# Substitutions in a Nanobody Against a STAS/SEC14 Domain Protein

The target is a STAS/SEC14 domain-containing protein from Flavobacteriales.

Target sequence: MVKKLLIFKITKKRFNMIEKLKNLPESVLGFTIHHRITKSDFKKLIMPEVSQGIEKNPKLDFLYVIDNETDTSFSVWFEDAIRKVQNICSWNKTAFITDCEGMIKPVNNFQKFMKGDFKIFKKSEEQEAIAWLQTP

Starting nanobody, numbered sequentially along the chain: QVQLVESGGGLVQAGGSLRLSCAASRSFSTFDEIGWYRQAPGKQRELVADIDDDGDTSYADSVKGRFTIARDNAKNTAYLQMNSLKPEDTAVYYCNAHDVDDEDGDLWGQGTQVTVSS

Structure prediction before any mutation:
């Protein structure tokens, strides 16, 4: 029996906007972002999961899967959002899985100017992303 | 039933300034995010600036240092101050508001044209 990842509806009003990923290494907290989300959605839906995860494992790494249908407008605010995550975590690895070209510039900026290791992967490279997150 | 109305667009010379306004027909305090988007002919609509209910702002790289977003909940109005305008800023500008309780999605205005001449 093939077990699919569970879909996690975080908000009652915006169906399947953000999914928390299951079946990842215990040190990895992951999300799929299906639709346009706002900075407020990130602060209200993702940040609590990060805070809760740190209580269990203070050395978390992160995986963001960004659906091809996701509006690239989040690239405008996403740097500040990731910075807030980094301010409450130890040094960590963060992987982005997406075919969206609009993510290349933000991820390059993360690598240049923020603490932590950041890397972008294509959707065909899911296993490479997970392997990379497990490297020292 | 709820409407967003943009105003303040127009024709301006490069280097000039404009202030866009977005007025709502009901209280702004129920919106957790307000944003300005723009769309030039033949291009995708892009987020220019946003402000959330905590007052945190974000700006597209192309407008940082030139544009400022603000919200006035008492007046149910959001503003986009646009300074040092460039011909590349020419677009229709749309106000967008997000209400977490709205199952039908975001509210959008009809747009206001901004044209920046050389």
């Amino acid at each position: 029996m093939v077990k699919k990842l569970l879909i996690f509806k975080i908000t009652k009003k915006r169906f399947n906007m953000i999914e928390k990923l299951k079946n990842l290494p215990e040190s990895v907290l992951g999300f799929t972002i299906h639709h346009r989300i706002t900075k407020s959605d990130f602060k209200k839906l993702i940040m609590p999961e990060v805070s809760q995860g740190i209580e269990k494992n203070p050395k978390l790494d992160f995986l963001y899967v960004i659906d091809n249908e996701t509006d690239t407008s989040f690239s405008v605010w996403f740097e500040d959002a990731i910075r807030k995550v980094q301010n409450i975590c130890s040094w960590n690895k963060t992987a982005f899985i997406t075919d969206c070209e609009g993510m290349i510039k933000p991820v390059n900026n993360f690598q240049k100017f923020m603490k932590g290791d950041f890397k972008i992967f294509k959707k065909s490279e899911e296993q490479e992303a997970i392997a990379w997150l497990q490297t020292p | 039933q709820v409407q967003l109305v943009e105003s303040g667009g127009g024709l301006v010379q490069a280097g000039g300034s404009l202030r866009l306004s977005c007025a709502a027909s009901r209280s702004f305090s129920t919106f957790d995010e307000i944003g300005w988007y723009r769309q030039a002919p033949g291009k995708q609509r892009e987020l220019v600036a946003d402000i959330d209910d905590d007052g945190d702002t974000s700006y597209a790289d192309s407008v940082k240092g030139r544009f400022t977003i603000a919200r006035d909940n008492a007046k149910n109005t959001a503003y986009l101050q646009m300074n040092s305008l460039k011909p590349e800023d020419t677009a229709v500008y749309y106000c967008n508001a997000h209400d977490v309780d709205d199952e039908d999605g975001d509210l959008w205005g009809q747009g206001t044209q901004v044209t920046v001449s050389s």

All structures and outcomes here are computed predictions, and none has been tested by experiment.

## Step 1: E33K and D52L

In the binder's CDR1, E33 rests against target T38 and hydrogen-bonds to the backbone of S40. In CDR2, D52 touches target K39 and forms a salt bridge with K43.

The binder with E33K and D52L is predicted to be a weaker hit than the starting sequence, which remains the working design. The variant has no reliable pose. Removing two acids and adding a lysine probably suits this lysine-rich surface poorly.

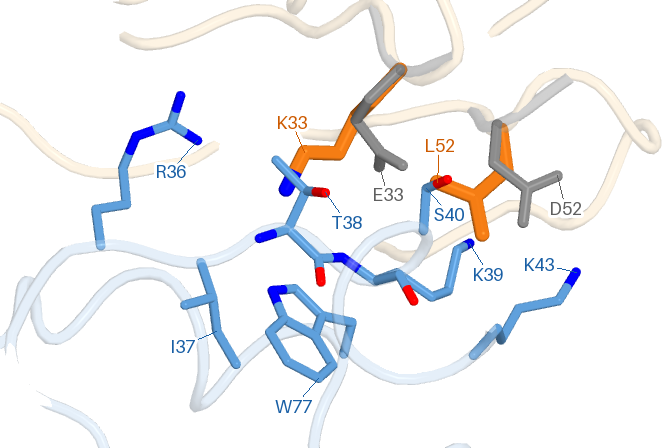
E33K and D52L laid onto the earlier pose, with old side chains gray, new ones orange, and target residues, including T38, K39, S40 and K43, blue. Here and below, any dashes link polar atoms that lie close in one sampled model; the description keeps to bonds found in a majority of the models.

## Step 2: E33Y and D106L

Tyrosine replaces the glutamate beside target T38 and S40, and leucine replaces CDR3's D106, which pairs with target R36.

The expected result is a loss in affinity, and neither substitution is kept. The binder cannot be placed with confidence. Either change could be responsible, since the ring may crowd the target backbone and leucine cannot form a salt bridge.

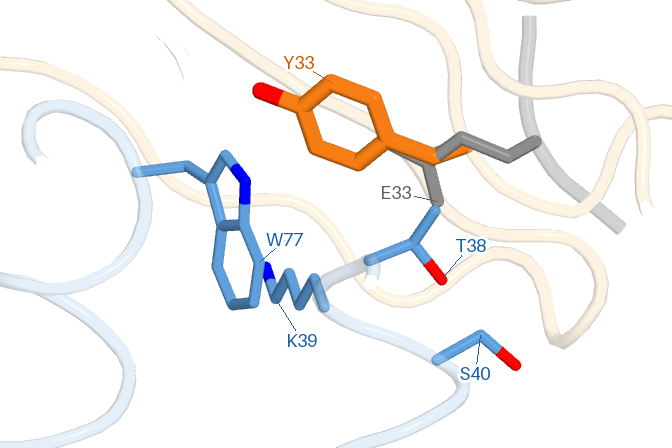
E33Y with target T38, K39, S40 and W77.

## Step 3: S58G and N96D

S58 in CDR2 hydrogen-bonds to target K39 and lies against W77. N96 in CDR3 only grazes target R36.

Modelled binding after S58G and N96D moves downward, so the working design stands. No dependable pose emerges. Losing the serine hydroxyl is a plausible cost, although the new aspartate may also contribute.

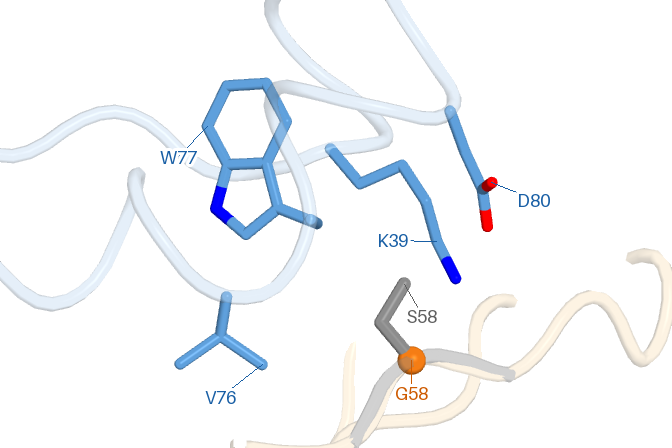
S58G laid onto the earlier pose, near target K39, V76, W77 and D80.

## Step 4: S58G and E103D

Glycine again removes the side chain that meets target K39 and W77. Its companion substitution shortens CDR3's E103, which brushes target K13.

This binder is a weaker predicted hit than the working design and is dropped, its placement uncertain. Two losses sharing S58G suggest that the serine matters, though neither isolates it.

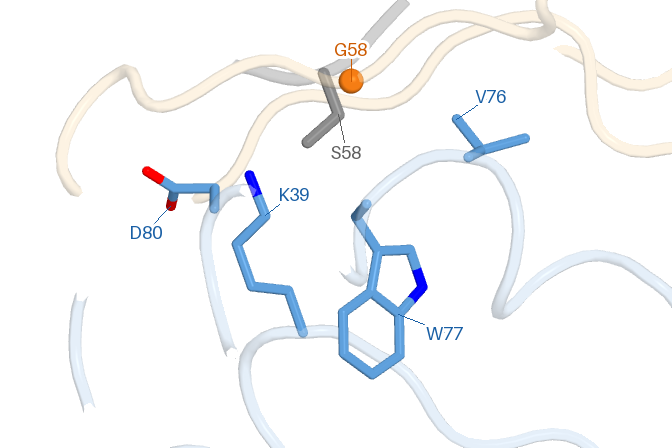
S58G with target K39, V76, W77 and D80.

## Step 5: D32P and D106L

D32 in CDR1 touches and hydrogen-bonds to target S40, close to the like charge of target D41. Binder D106 holds the salt bridge to target R36.

After D32P and D106L, the binder is predicted to lose affinity, and both are discarded. The model finds no convincing arrangement. Proline may distort CDR1, while leucine again gives up a charge pair.

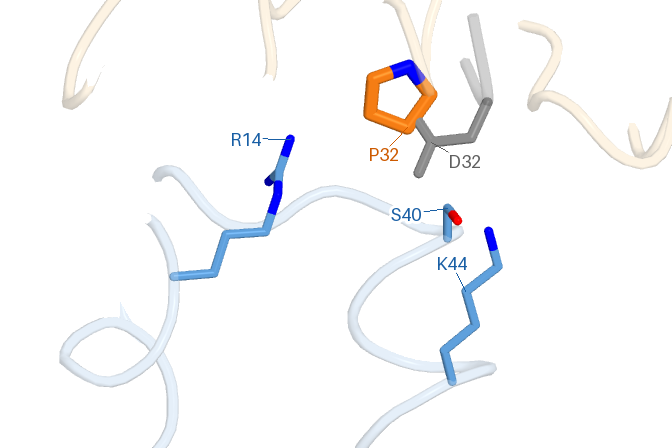
D32P with target R14, S40 and K44.

## Step 6: D32N and D106E

The same binder positions receive conservative substitutions. The aspartate beside target S40 and D41 becomes a neutral amide, and the one paired with target R36 grows by a methylene group.

Per the model, binding moves sharply upward, and this variant becomes the working design. N32 bonds through its backbone to target S40 and leans on K44, while E106 keeps the bridge to target R36. Binder E33 gains a hydrogen bond and close contact with target S40, and binder V100 reaches target K44. The gain may reflect better overall seating against this helix more than a need for either new side chain.

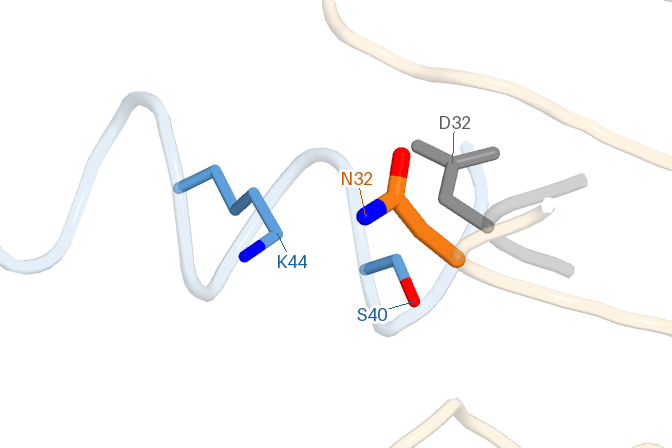
D32N with target S40 and K44.

## Step 7: N32P and D56R

Binder N32 contacts target S40 and K44. In CDR2, D56 bonds through its backbone to target K39 and pairs with K84.

With N32P and D56R, the binder is predicted to be a far weaker hit, and the working design is retained. No trustworthy pose remains. Proline restricts the backbone and lacks an amide hydrogen, and arginine brings positive charge toward target lysines; either could disrupt the fit.

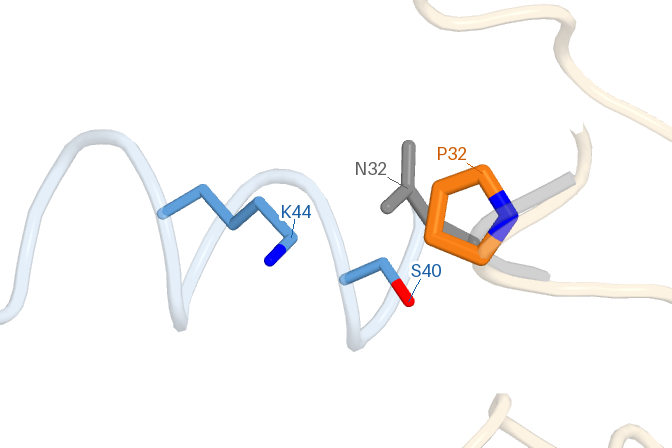
N32P laid onto the earlier pose, beside target S40 and K44.

## Step 8: F28L and D56G

F28 in CDR1 has no persistent contact with the target. Binder D56 supplies the backbone bond to target K39 and the bridge to K84.

After F28L and D56G, the binder shows a computed gain in affinity, and both are carried forward. L28 makes no lasting contact, and G56 only skims target K39. Binder E33 gains a bond to that lysine's backbone, and binder D52 pairs with its charge, though near the like charge of target D80. Binder N32 and E33 lose some packing. Glycine may let CDR2 settle around the lysine, but these mixed changes do not clearly explain the gain.

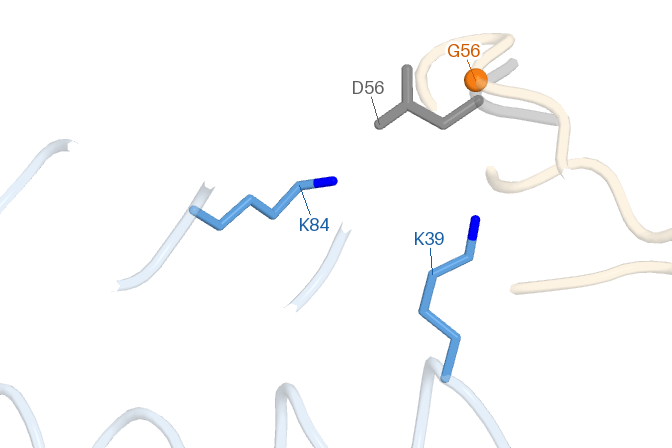
D56G with target K39 and K84.

## Step 9: H98D and V100D

In CDR3, H98 touches and hydrogen-bonds to target T38, while V100 lies against target S40 and K44.

With both changed to aspartate, predicted binding moves steeply downward, and the pair is rejected. D98 bridges to target R14 but sits near the acidic D41, and D100 bridges to target K44. The pose shifts, breaking the salt bridges from binder D50 to target K39 and from binder D101 to target K44. The new charge pairs apparently fail to repay the repulsion and lost contacts.

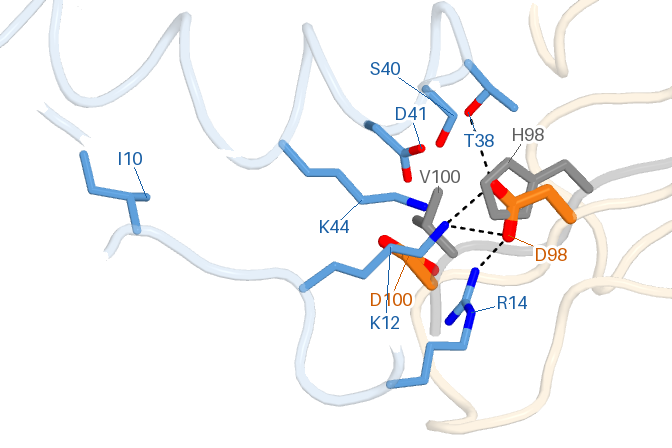
H98D and V100D among target R14, T38, S40, D41 and K44.

## Step 10: H98V and E106D

Valine replaces the binder histidine bonded to target T38, and the glutamate paired with target R36 returns to aspartate.

This binder is a stronger predicted hit and becomes the working design. V98 sits against target T38 without a hydrogen bond, and D106 bridges to both target R14 and R36. New packing joins binder E33, Q44 and V100 to target S40, T70 and D41, respectively, and binder D52 is no longer close to target D80. A compact, neutral residue at 98 may allow a closer fit, though the added bridge could matter as much.

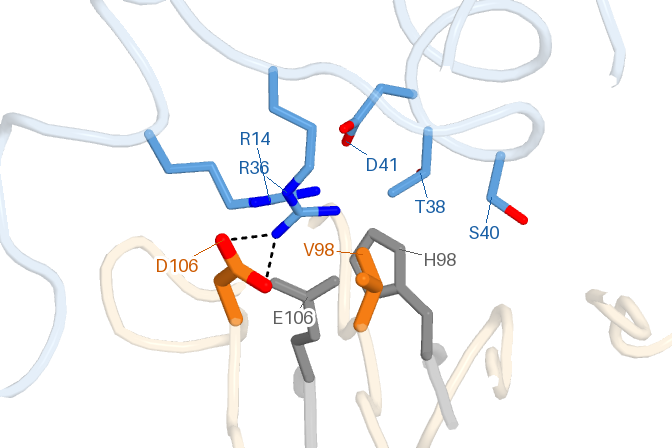
H98V and E106D with target R14, R36, T38, S40 and D41.

## Step 11: N32D and G56M

Both binder residues now hydrogen-bond through their backbones, N32 to target S40 and G56 to target K39.

After N32D and G56M, a gain in affinity is predicted, and both enter the working design. The backbone bonds persist, and D32 adds packing and a salt bridge with target K44. That bridge is a likely contributor: the same aspartate lacked it in the starting design, so its value seems to depend on the surrounding fit. A contribution from methionine cannot be excluded.

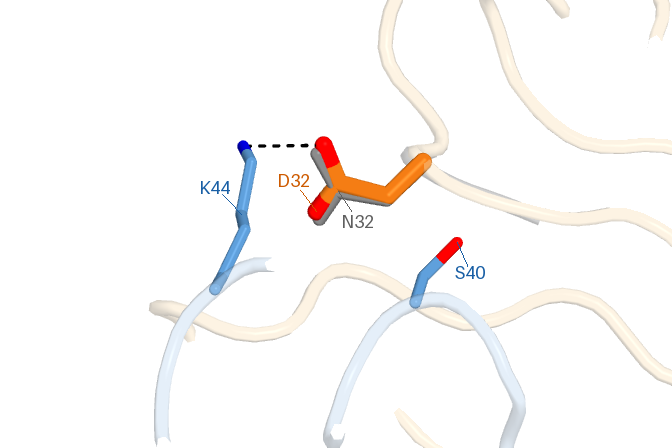
N32D with target S40 and K44.

## Step 12: M56W and N96T

Binder M56 holds the backbone bond to target K39, and binder N96 has only a marginal contact with target R36.

Per the model, binding after M56W and N96T moves downward, leaving the working design unchanged. W56 keeps the bond and spreads over target K39, D80, A81 and K84, while T96 has no stable contact. However, binder D52, V100 and W108 lose their packing against target K39, D41 and R36, respectively. The bulky ring may gain local contact at the expense of the wider fit, or threonine may disturb CDR3.

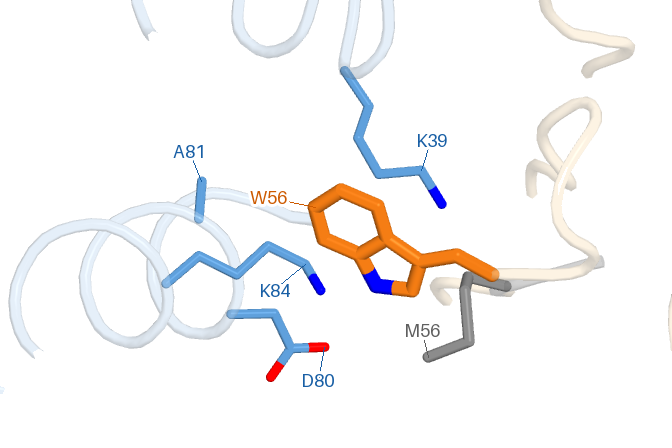
M56W with target K39, D80, A81 and K84.

## Step 13: D101E and D104M

In CDR3, D101 now has no consistent partner, whereas D104 touches target K13 and pairs with its charge.

The binder with D101E and D104M is predicted to be a comparable hit, so the working design stays. Neither new residue engages the target steadily. The bridge to target K13 appears dispensable, perhaps because water competes well for it.

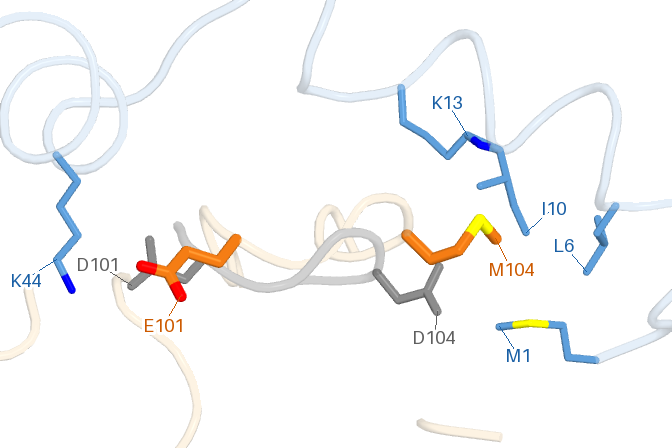
D104M and D101E with target M1, L6, I10, K13 and K44.

## Step 14: N96L and E103H

Binder N96 lightly touches target R36. Binder E103 lies against target K13 and F15 and shares a backbone-to-backbone hydrogen bond with R14.

After N96L and E103H, the binder shows a modelled loss in affinity and is set aside. L96 makes no lasting contact, H103 merely grazes target I10, and framework Y37 loses its hydrogen bond to target R36. A loosened hold on the target loop is a likely cost, although replacing N96 may also matter.

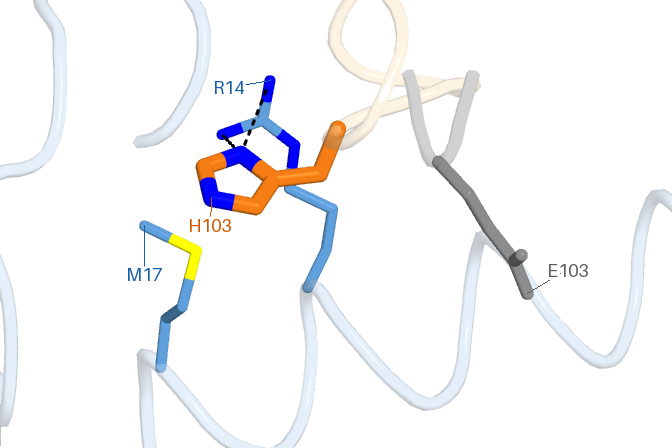
E103H near target R14 and M17, with the old binder laid onto the new pose.

## Step 15: S58D and D104G

Binder S58 hydrogen-bonds to target K39, and binder D104 pairs with target K13.

Computed binding after S58D and D104G moves far downward, and neither is kept. The model cannot settle on a pose. Since the D104 bridge seemed expendable in step 13, suspicion falls on D58, whose charge may be unwelcome near target W77 and D80. Glycine could also loosen CDR3.

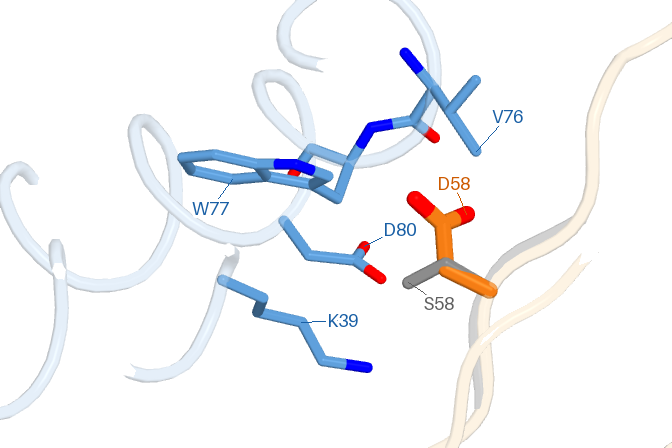
S58D laid onto the earlier pose, near target K39, V76, W77 and D80.

## Step 16: E33L and S58I

Binder E33 hydrogen-bonds to the backbone of target K39 and S40 and to the S40 side chain. Binder S58 also bonds to target K39.

With E33L and S58I, the binder is a far weaker predicted hit, and the working design stands. No credible pose is found. Neither hydrocarbon side chain can replace those hydrogen bonds, which probably leaves polar groups on the target unsatisfied.

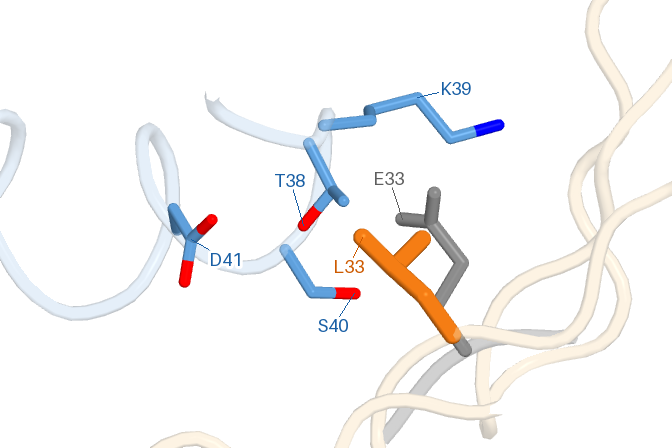
E33L laid onto the earlier pose, beside target T38, K39, S40 and D41.

## Step 17: S58D and D106L

Aspartate replaces the binder serine bonded to target K39. Leucine replaces binder D106, which touches target R14 and bridges to R36.

A large loss in affinity is predicted, and both substitutions are discarded. The binder's placement is again unresolved. Each has appeared in other losing pairs, so an ill-placed charge at 58 and a missing one at 106 may both contribute.

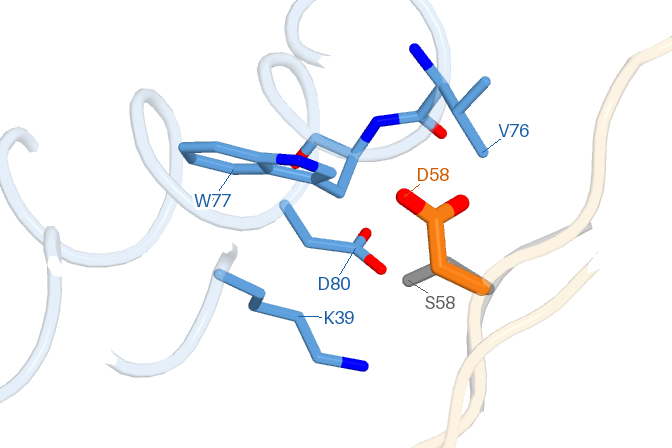
S58D laid onto the earlier pose, with target K39, V76, W77 and D80.

## What the predictions favor

The best design overall is the working design from step 11: QVQLVESGGGLVQAGGSLRLSCAASRSLSTFDEIGWYRQAPGKQRELVADIDDDGMTSYADSVKGRFTIARDNAKNTAYLQMNSLKPEDTAVYYCNAVDVDDEDGDLWGQGTQVTVSS

It has a confidently modelled interface and is predicted to bind far better than the start. Only F28L, D56M and H98V distinguish the two, because both substitutions of step 6 are eventually reversed.

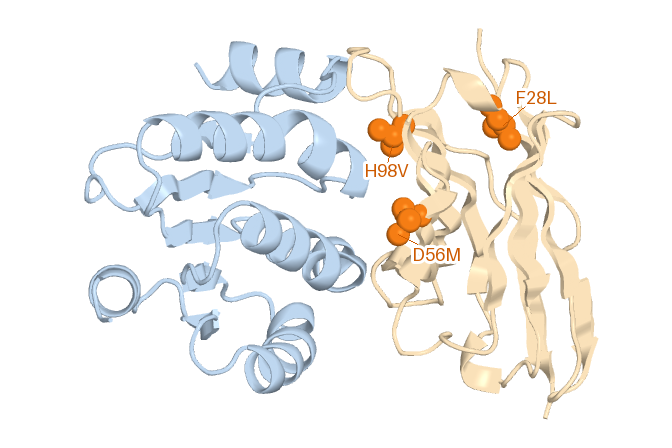
The final complex, with the target pale blue, the binder pale orange, and the side chains changed by F28L, D56M and H98V as orange spheres.

The predictions favor an acidic binder fitted around target T38 to K44. Binder E33 meets the backbone at the start of the target helix, a natural site for a carboxylate. Binder D50 pairs with target K39, binder D52, D53 and D54 with target K43, and binder D32 with target K44. Position 32 also accepts asparagine. At 58, a small, neutral hydrogen-bonding serine is preferred, and at 106 either acid can meet target R36.

Uncharged contacts complete the fit. The valines at binder 98 and 100 cover target T38 and the adjoining helix. Framework Y37 and W108 meet target R36, and framework L47 rests on target S73 and V76. Binder E103 holds the target loop from K13 to F15 through packing and a backbone bond. Binder position 56 works through its backbone and accommodates glycine or methionine, while 101 and 104 tolerate glutamate and methionine.

Because every step changes two residues, cautions about single positions remain inferences. The predictions disfavor proline at 32, removing the acid at 33 or 106, replacing S58 or N96, arginine or tryptophan at 56, and histidine at 103. They also disfavor aspartates at 98 and 100 together: even on this basic surface, added negative charge seems useful only where it preserves the surrounding fit.